Engineer: The target is bacterial thioredoxin: MMQAISETDFDEMLHRSEGLVLVDFWADWCGPCSSVGPVLEELAPSYEGQVDFYKVDADKNQQLMRAFGVKSIPTVLLLKPREGGADVVGQLVGSSPMPTYRALIERALNPPPTLMQRFLGLFGSRS

The starting binder is a nanobody, numbered sequentially along its chain: EVQLVESGGGLVQAGGSLRLSCVASGIDLKKQTLAWYRQPPGNERDWVATILKLGPIHADSVKGRFTVSRDNAKNTLYLQMNSLEPEDTATYYCWDYETDIWGQGTLVTVSS

The two are predicted to dock like this:
């Protein structure tokens, strides 16, 4: 279920969010954008309680696009709210098939270990 | 009148650190959303970091190396840049979301 969000609501939405936040930047004139919305709507139920899905009309929210460095549409941002801010934990520019959006979300929910974490885990398992 | 004035740029060796300042006048930065952008020579402006009312957000390319912050008492936005690389060479601009005003920029040159 994708709710529209705007410049005036964005900060409070991040404050309220308990999980990841996915934002779809779109506009009516954007042909490829028309394929992204339906894909995200189909995907959203699988992540209820884990990811909140929003859409932002790029024509009405230009300064919000600039605040996140979004230069073109469609663009999907994935944000992880945290105490004292949020992290950008994923981004896709352009339209993509559902497996690509699913992979983006899954990577953010289950991030790969850092190189150091892998190194320490590998040595530990060999002991 | 609203003005943003960047400072703190200069020449620095790779691996070094630098702190940029953006001093605001005519607005109170306390509740503003502010951003740093950079423009490498011959290229477009690229987003670096934004400080929302609730806290900072950084671009992936600078995450872990750069930190945006503000000092409300001094009405100043900062960008702490660590582990600088030659690719970080650019003119750095601050930008205020609510007024859509840009500063004049401060040049950072990172030598190898």
């Amino acid at each position: 279920m994708m709710q529209a969000i705007s410049e005036t609501d964005f900060d409070e939405m991040l404050h309220r969010s308990e999980g990841l936040v996915l934002v779809d930047f779109w506009a009516d004139w954007c042909g490829p954008c028309s394929s992204v919305g339906p894909v995200l709507e189909e995907l959203a139920p699988s992540y209820e309680g884990q990811v909140d899905f929003y859409k932002v009309d790029a024509d009405k929210n230009q300064q919000l696009m600039r605040a996140f460095g979004v230069k073109s549409i469609p663009t999907v941002l994935l944000l992880k709210p945290r105490e004292g801010g949020a992290d950008v934990v994923g981004q896709l520019v352009g339209s993509s098939p559902m497996p690509t959006y699913r992979a983006l979300i899954e990577r953010a929910l289950n991030p790969p270990p850092t190189l150091m974490q892998r190194f320490l885990g590998l040595f530990g398992s060999r002991s | 009148e609203v003005q943003l004035v960047e400072s703190g740029g200069g020449l620095v060796q790779a691996g070094g650190s630098l702190r940029l300042s953006c001093v605001a006048s005519g607005i109170d930065l306390k509740k503003q959303t502010l951003a740093w952008y950079r423009q490498p020579p011959g290229n477009e402006r690229d987003w670096v970091a934004t400080i929302l009312k609730l806290g900072p957000i950084h671009a992936d390319s600078v995450k872990g190396r750069f930190t945006v912050s503000r000092d409300n008492a001094k009405n100043t936005l900062y960008l702490q840049m660590n582990s600088l690389e030659p690719e970080d060479t650019a003119t750095y601009y601050c930008w205020d979301y609510e007024t859509d005003i840009w500063g004049q920029g401060t040049l950072v040159t990172v030598s190898s």

How does it sit?

Analyst: The structures and outcomes here are computed estimates, not measurements. The binder's framework residues Y37 and W102, with CDR3 residues W95, Y97 and D100, gather around the target helix bearing Q63, R66 and A67. Binder W47 and T50 hydrogen-bond to the backbone of target A67, and binder D46 pairs with target K71. CDR2 reaches across target F68 toward D11, L14 and the strand carrying A86 and V88.

Engineer: Is predicted binding lost with I57L, in CDR2?

Analyst: Yes, it declines. Isoleucine rests against target F68, A86 and V88, whereas the leucine variant has no reliable pose. The two are equally large, so shape probably matters. The starting design remains the incumbent.

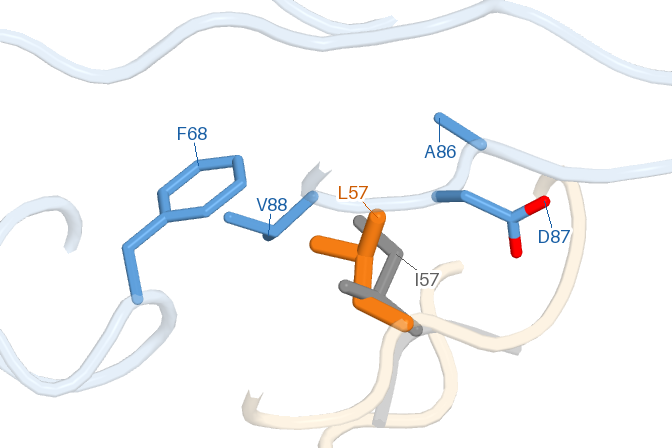
I57L beside target F68, A86 and V88, with the old side chain gray, the new one orange and target residues blue. The close-ups each come from a single predicted structure, whose polar contacts are dashed; only those that persist from model to model count as bonds in the text.

Engineer: Up, down or flat: what is the prediction for G55P in CDR2 with D100S in CDR3?

Analyst: Sharply down, with no dependable placement. G55 only grazes target G84 and G85, while D100 forms a salt bridge with target R66. Proline may distort the loop and serine gives up the charge, but their effects can't be separated.

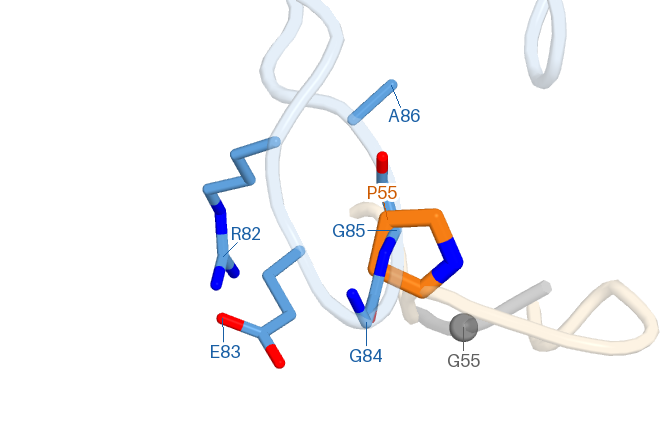
G55P near target G84 and G85, with the variant laid onto the earlier pose.

Engineer: Is the D100N variant expected to bind less well than the incumbent?

Analyst: No, about as well. Asparagine still lies against target Q63 and replaces the salt bridge to R66 with a hydrogen bond, so a neutral polar partner seems sufficient. The incumbent keeps D100.

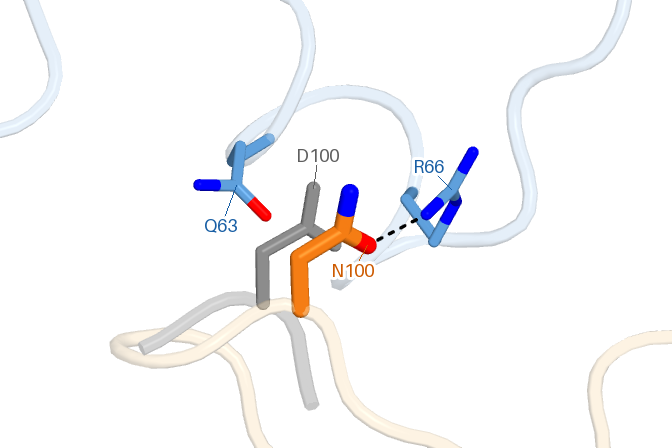
D100N with target Q63 and R66.

Engineer: Does predicted binding suffer when L54P, in CDR2, accompanies D100N?

Analyst: Yes, heavily, and the pose becomes uncertain. L54 touches target L14 and H15 and makes a backbone hydrogen bond with G85. Since D100N alone is tolerated, suspicion falls on proline, which restricts the backbone and has no amide hydrogen to donate.

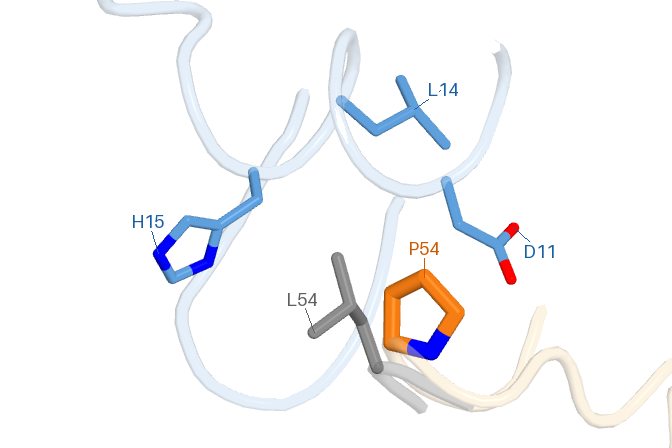
L54P near target D11, L14 and H15, with the variant laid onto the earlier pose.

Engineer: Which way does D100K move the prediction?

Analyst: Far down, leaving no convincing pose. Lysine puts a positive charge where aspartate paired with target R66. Repulsion would explain why it fails where neutral asparagine passes.

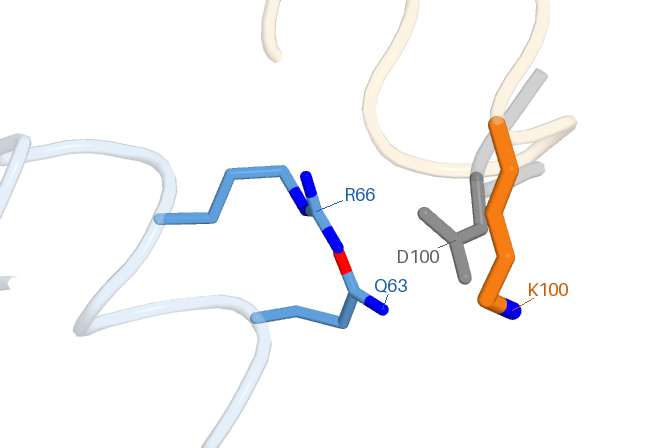
D100K with target Q63 and R66.

Engineer: Is G55S a weaker predicted binder than the incumbent?

Analyst: No, a much stronger one, and it becomes the incumbent. Where glycine hardly met the target, serine hydrogen-bonds to target D11 through both backbone and side chain. Binder L54 loses its bond to target G85, while binder E44 gains a salt bridge to K71. Replacing flexible glycine may settle the loop with its backbone facing D11.

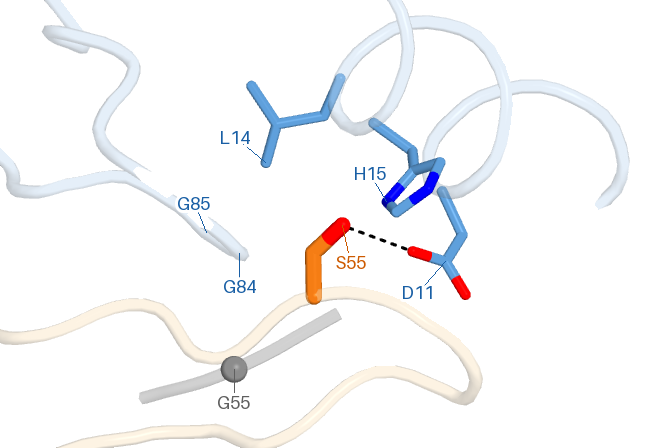
G55S with target D11, L14, H15, G84 and G85.

Engineer: Is modelled binding lost with L34M in CDR1 and H58Y in CDR2?

Analyst: No, it's gained, and both mutations carry forward. Position 34 has no consistent target contact either way. Tyrosine keeps histidine's backbone bonds to target A86 and V88, but lies against R82 instead of hydrogen-bonding to it. Binder T33 also gains a hydrogen bond to target E7. Neither mutation can be credited alone.

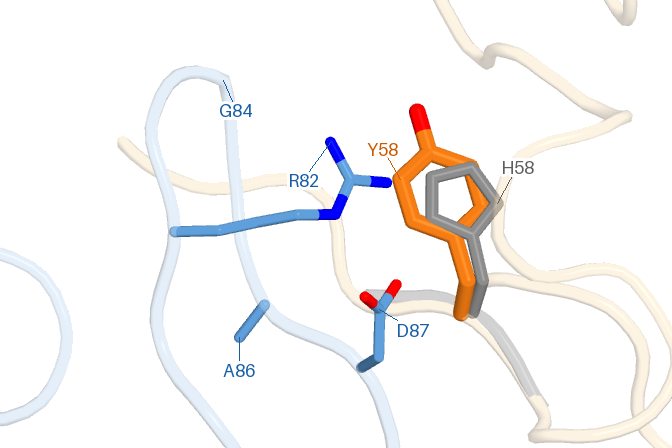
H58Y with target R82, G84, A86 and D87.

Engineer: Up, down or flat for predicted binding with T50F in CDR2 and W95D in CDR3?

Analyst: Steeply down, without a trustworthy pose. T50 hydrogen-bonds to the backbone of target A67, and W95 covers Q63, R66 and A67. Phenylalanine removes a hydroxyl and adds bulk, while aspartate removes a broad ring. Either could be responsible.

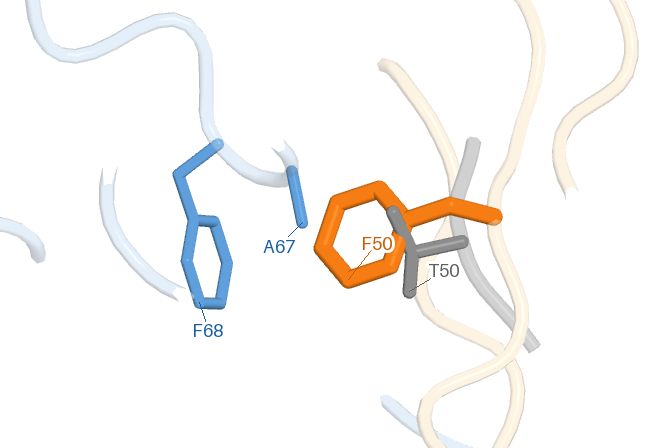
T50F with target A67 and F68.

Engineer: On the present incumbent, is I57L expected to bind less well?

Analyst: Yes, far less well. Isoleucine here touches target L14, F68 and A86. Leucine keeps the last two and trades L14 for L79 and V88, which hardly explains the drop. With leucine worse in both backgrounds, isoleucine's branching close to the backbone may suit this spot.

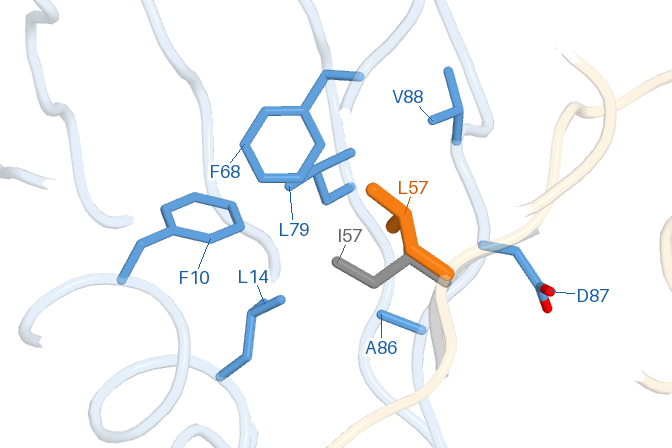
I57L among target F10, L14, F68, L79, A86 and V88.

Engineer: Does W95H cost predicted binding?

Analyst: Yes, a great deal. Tryptophan spans target Q63, R66 and A67, but histidine holds no lasting contact. Binder Y97 picks up R66 and A67, while binder Y37, T33 and E44 each lose an interaction. The smaller ring apparently can't support this patch.

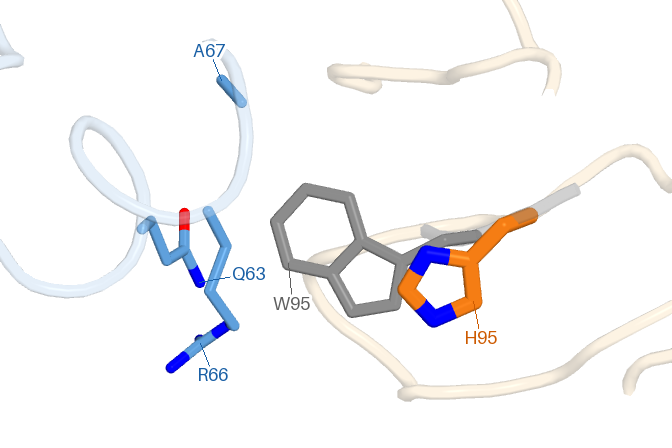
W95H with target Q63, R66 and A67.

Engineer: Where does the prediction go with S55F and P56A, both in CDR2?

Analyst: It stays flat, so neither is kept. Phenylalanine loses serine's side-chain bond to target D11, retains the backbone one, and leans on L14, H15, G84 and G85. Alanine gives up proline's packing on target G84 and G85, but bonds through its backbone to G84 as well as A86. Gains and losses may cancel.

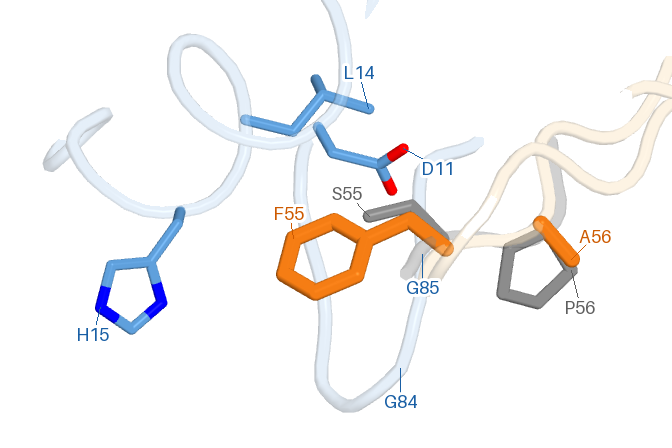
S55F and P56A with target D11, L14, H15, G84 and G85.

Engineer: Does L54M fall behind the incumbent in predicted binding?

Analyst: No, it's about level, and leucine stays. Both residues touch target H15 and bond to D11 through the backbone. Methionine's added packing on D11 brings no evident benefit.

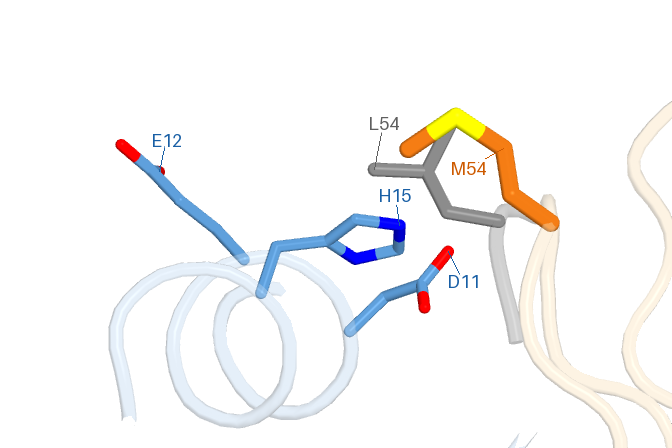
L54M with target D11, E12 and H15.

Engineer: Is predicted binding lost with S55V?

Analyst: No, it's preserved, though serine stays. Valine keeps the backbone bond to target D11 and touches L14 and G85. The hydroxyl therefore looks replaceable, and the backbone bond shared by serine, phenylalanine and valine may matter more.

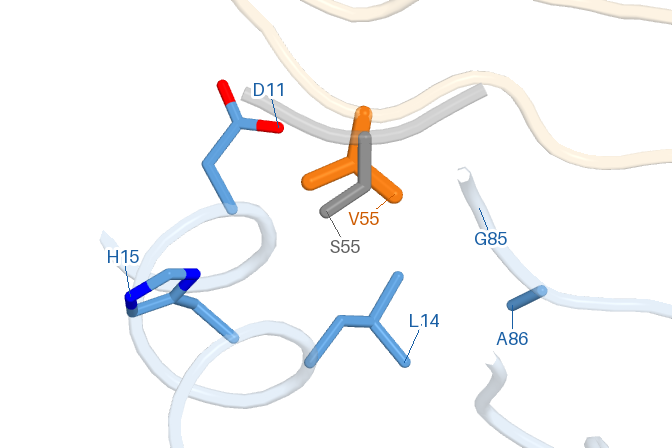
S55V with target D11, L14, H15 and G85.

Engineer: Up, down or flat: how is L52F, in CDR2, expected to affect binding?

Analyst: Up, making it the incumbent. Leucine touches target F10 and D11, whereas phenylalanine reaches E7, F10, L64 and F68. The larger ring probably fills this mostly hydrophobic space between helices better, even though binder I57 and R45 give up some contacts.

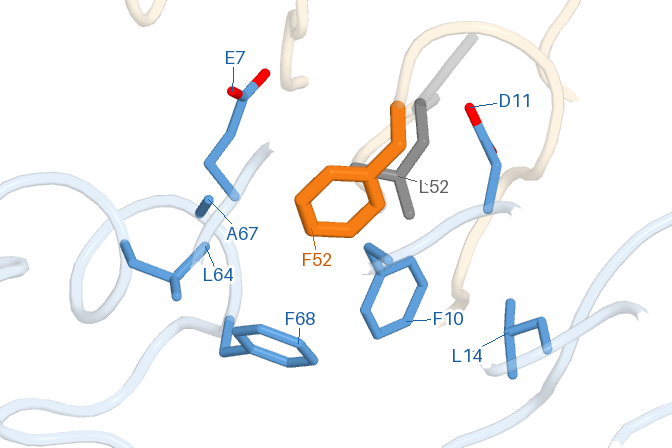
L52F among target E7, F10, D11, L64 and F68.

Engineer: Is L54K predicted to bind less well than that?

Analyst: No, about equally, and it isn't adopted. Like leucine, lysine rests on target D11 and bonds to it through the backbone, with no salt bridge appearing. This position seems to contribute mainly its backbone.

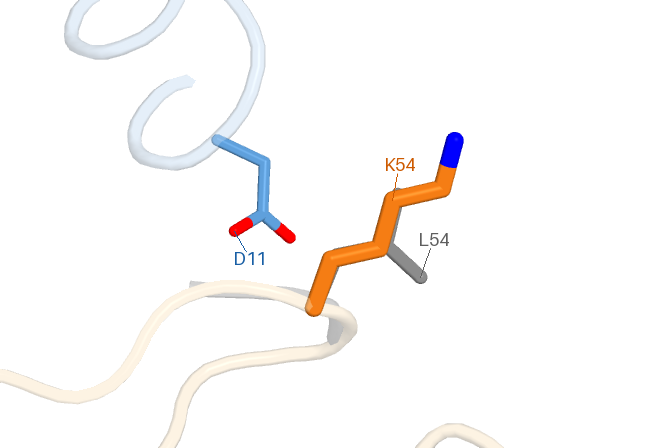
L54K with target D11.

Engineer: Is modelled binding lost with Y58D?

Analyst: Yes, it falls steeply. Aspartate gains a salt bridge to target R82, but sits near negatively charged D87 and lacks tyrosine's backbone bonds to A86 and V88. Binder T33 and F52 also lose target E7. Repulsion and lost strand pairing plausibly outweigh the new bridge.

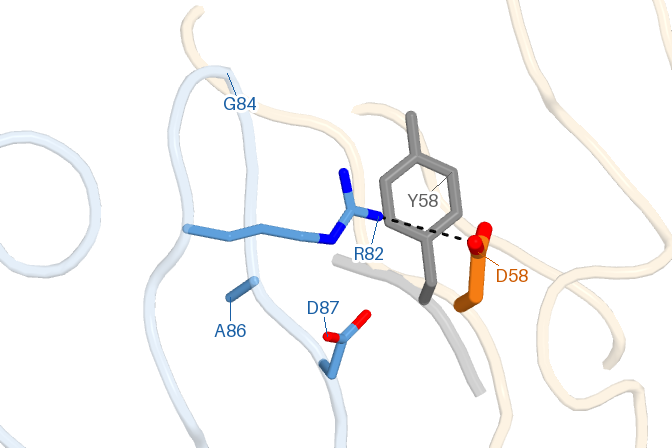
Y58D with target R82, G84, A86 and D87.

Engineer: Which design is best overall?

Analyst: The one carrying L34M, L52F, G55S and H58Y, with a confidently modelled interface and far better predicted binding than the start: EVQLVESGGGLVQAGGSLRLSCVASGIDLKKQTMAWYRQPPGNERDWVATIFKLSPIYADSVKGRFTVSRDNAKNTLYLQMNSLEPEDTATYYCWDYETDIWGQGTLVTVSS

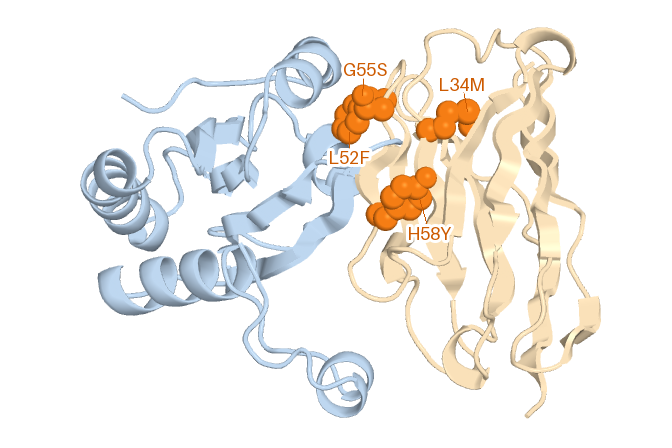
The final complex, with the target pale blue, the binder pale orange and side chains that differ from the start as orange spheres.

Engineer: What does this target want from a binder?

Analyst: The predictions favor a CDR2 whose backbone at 53 to 55 hydrogen-bonds to target D11, and at 56 and 58 pairs with the strand bearing A86 and V88. Position 54 accepts leucine, methionine or lysine, and 55 accepts serine or valine, with serine well ahead of glycine. Target F10 and F68 suit phenylalanine at binder 52 and isoleucine at 57.

Along the target helix from Q63 to A67, the predictions favor tryptophan at binder 95 and aspartate or asparagine at 100, with Y37, W47 and T50 holding the target's backbone. They argue against leucine at 57, a smaller polar residue at 95, lysine facing target R66, aspartate at 58 beside target D87 and, less certainly, proline at 54 or 55.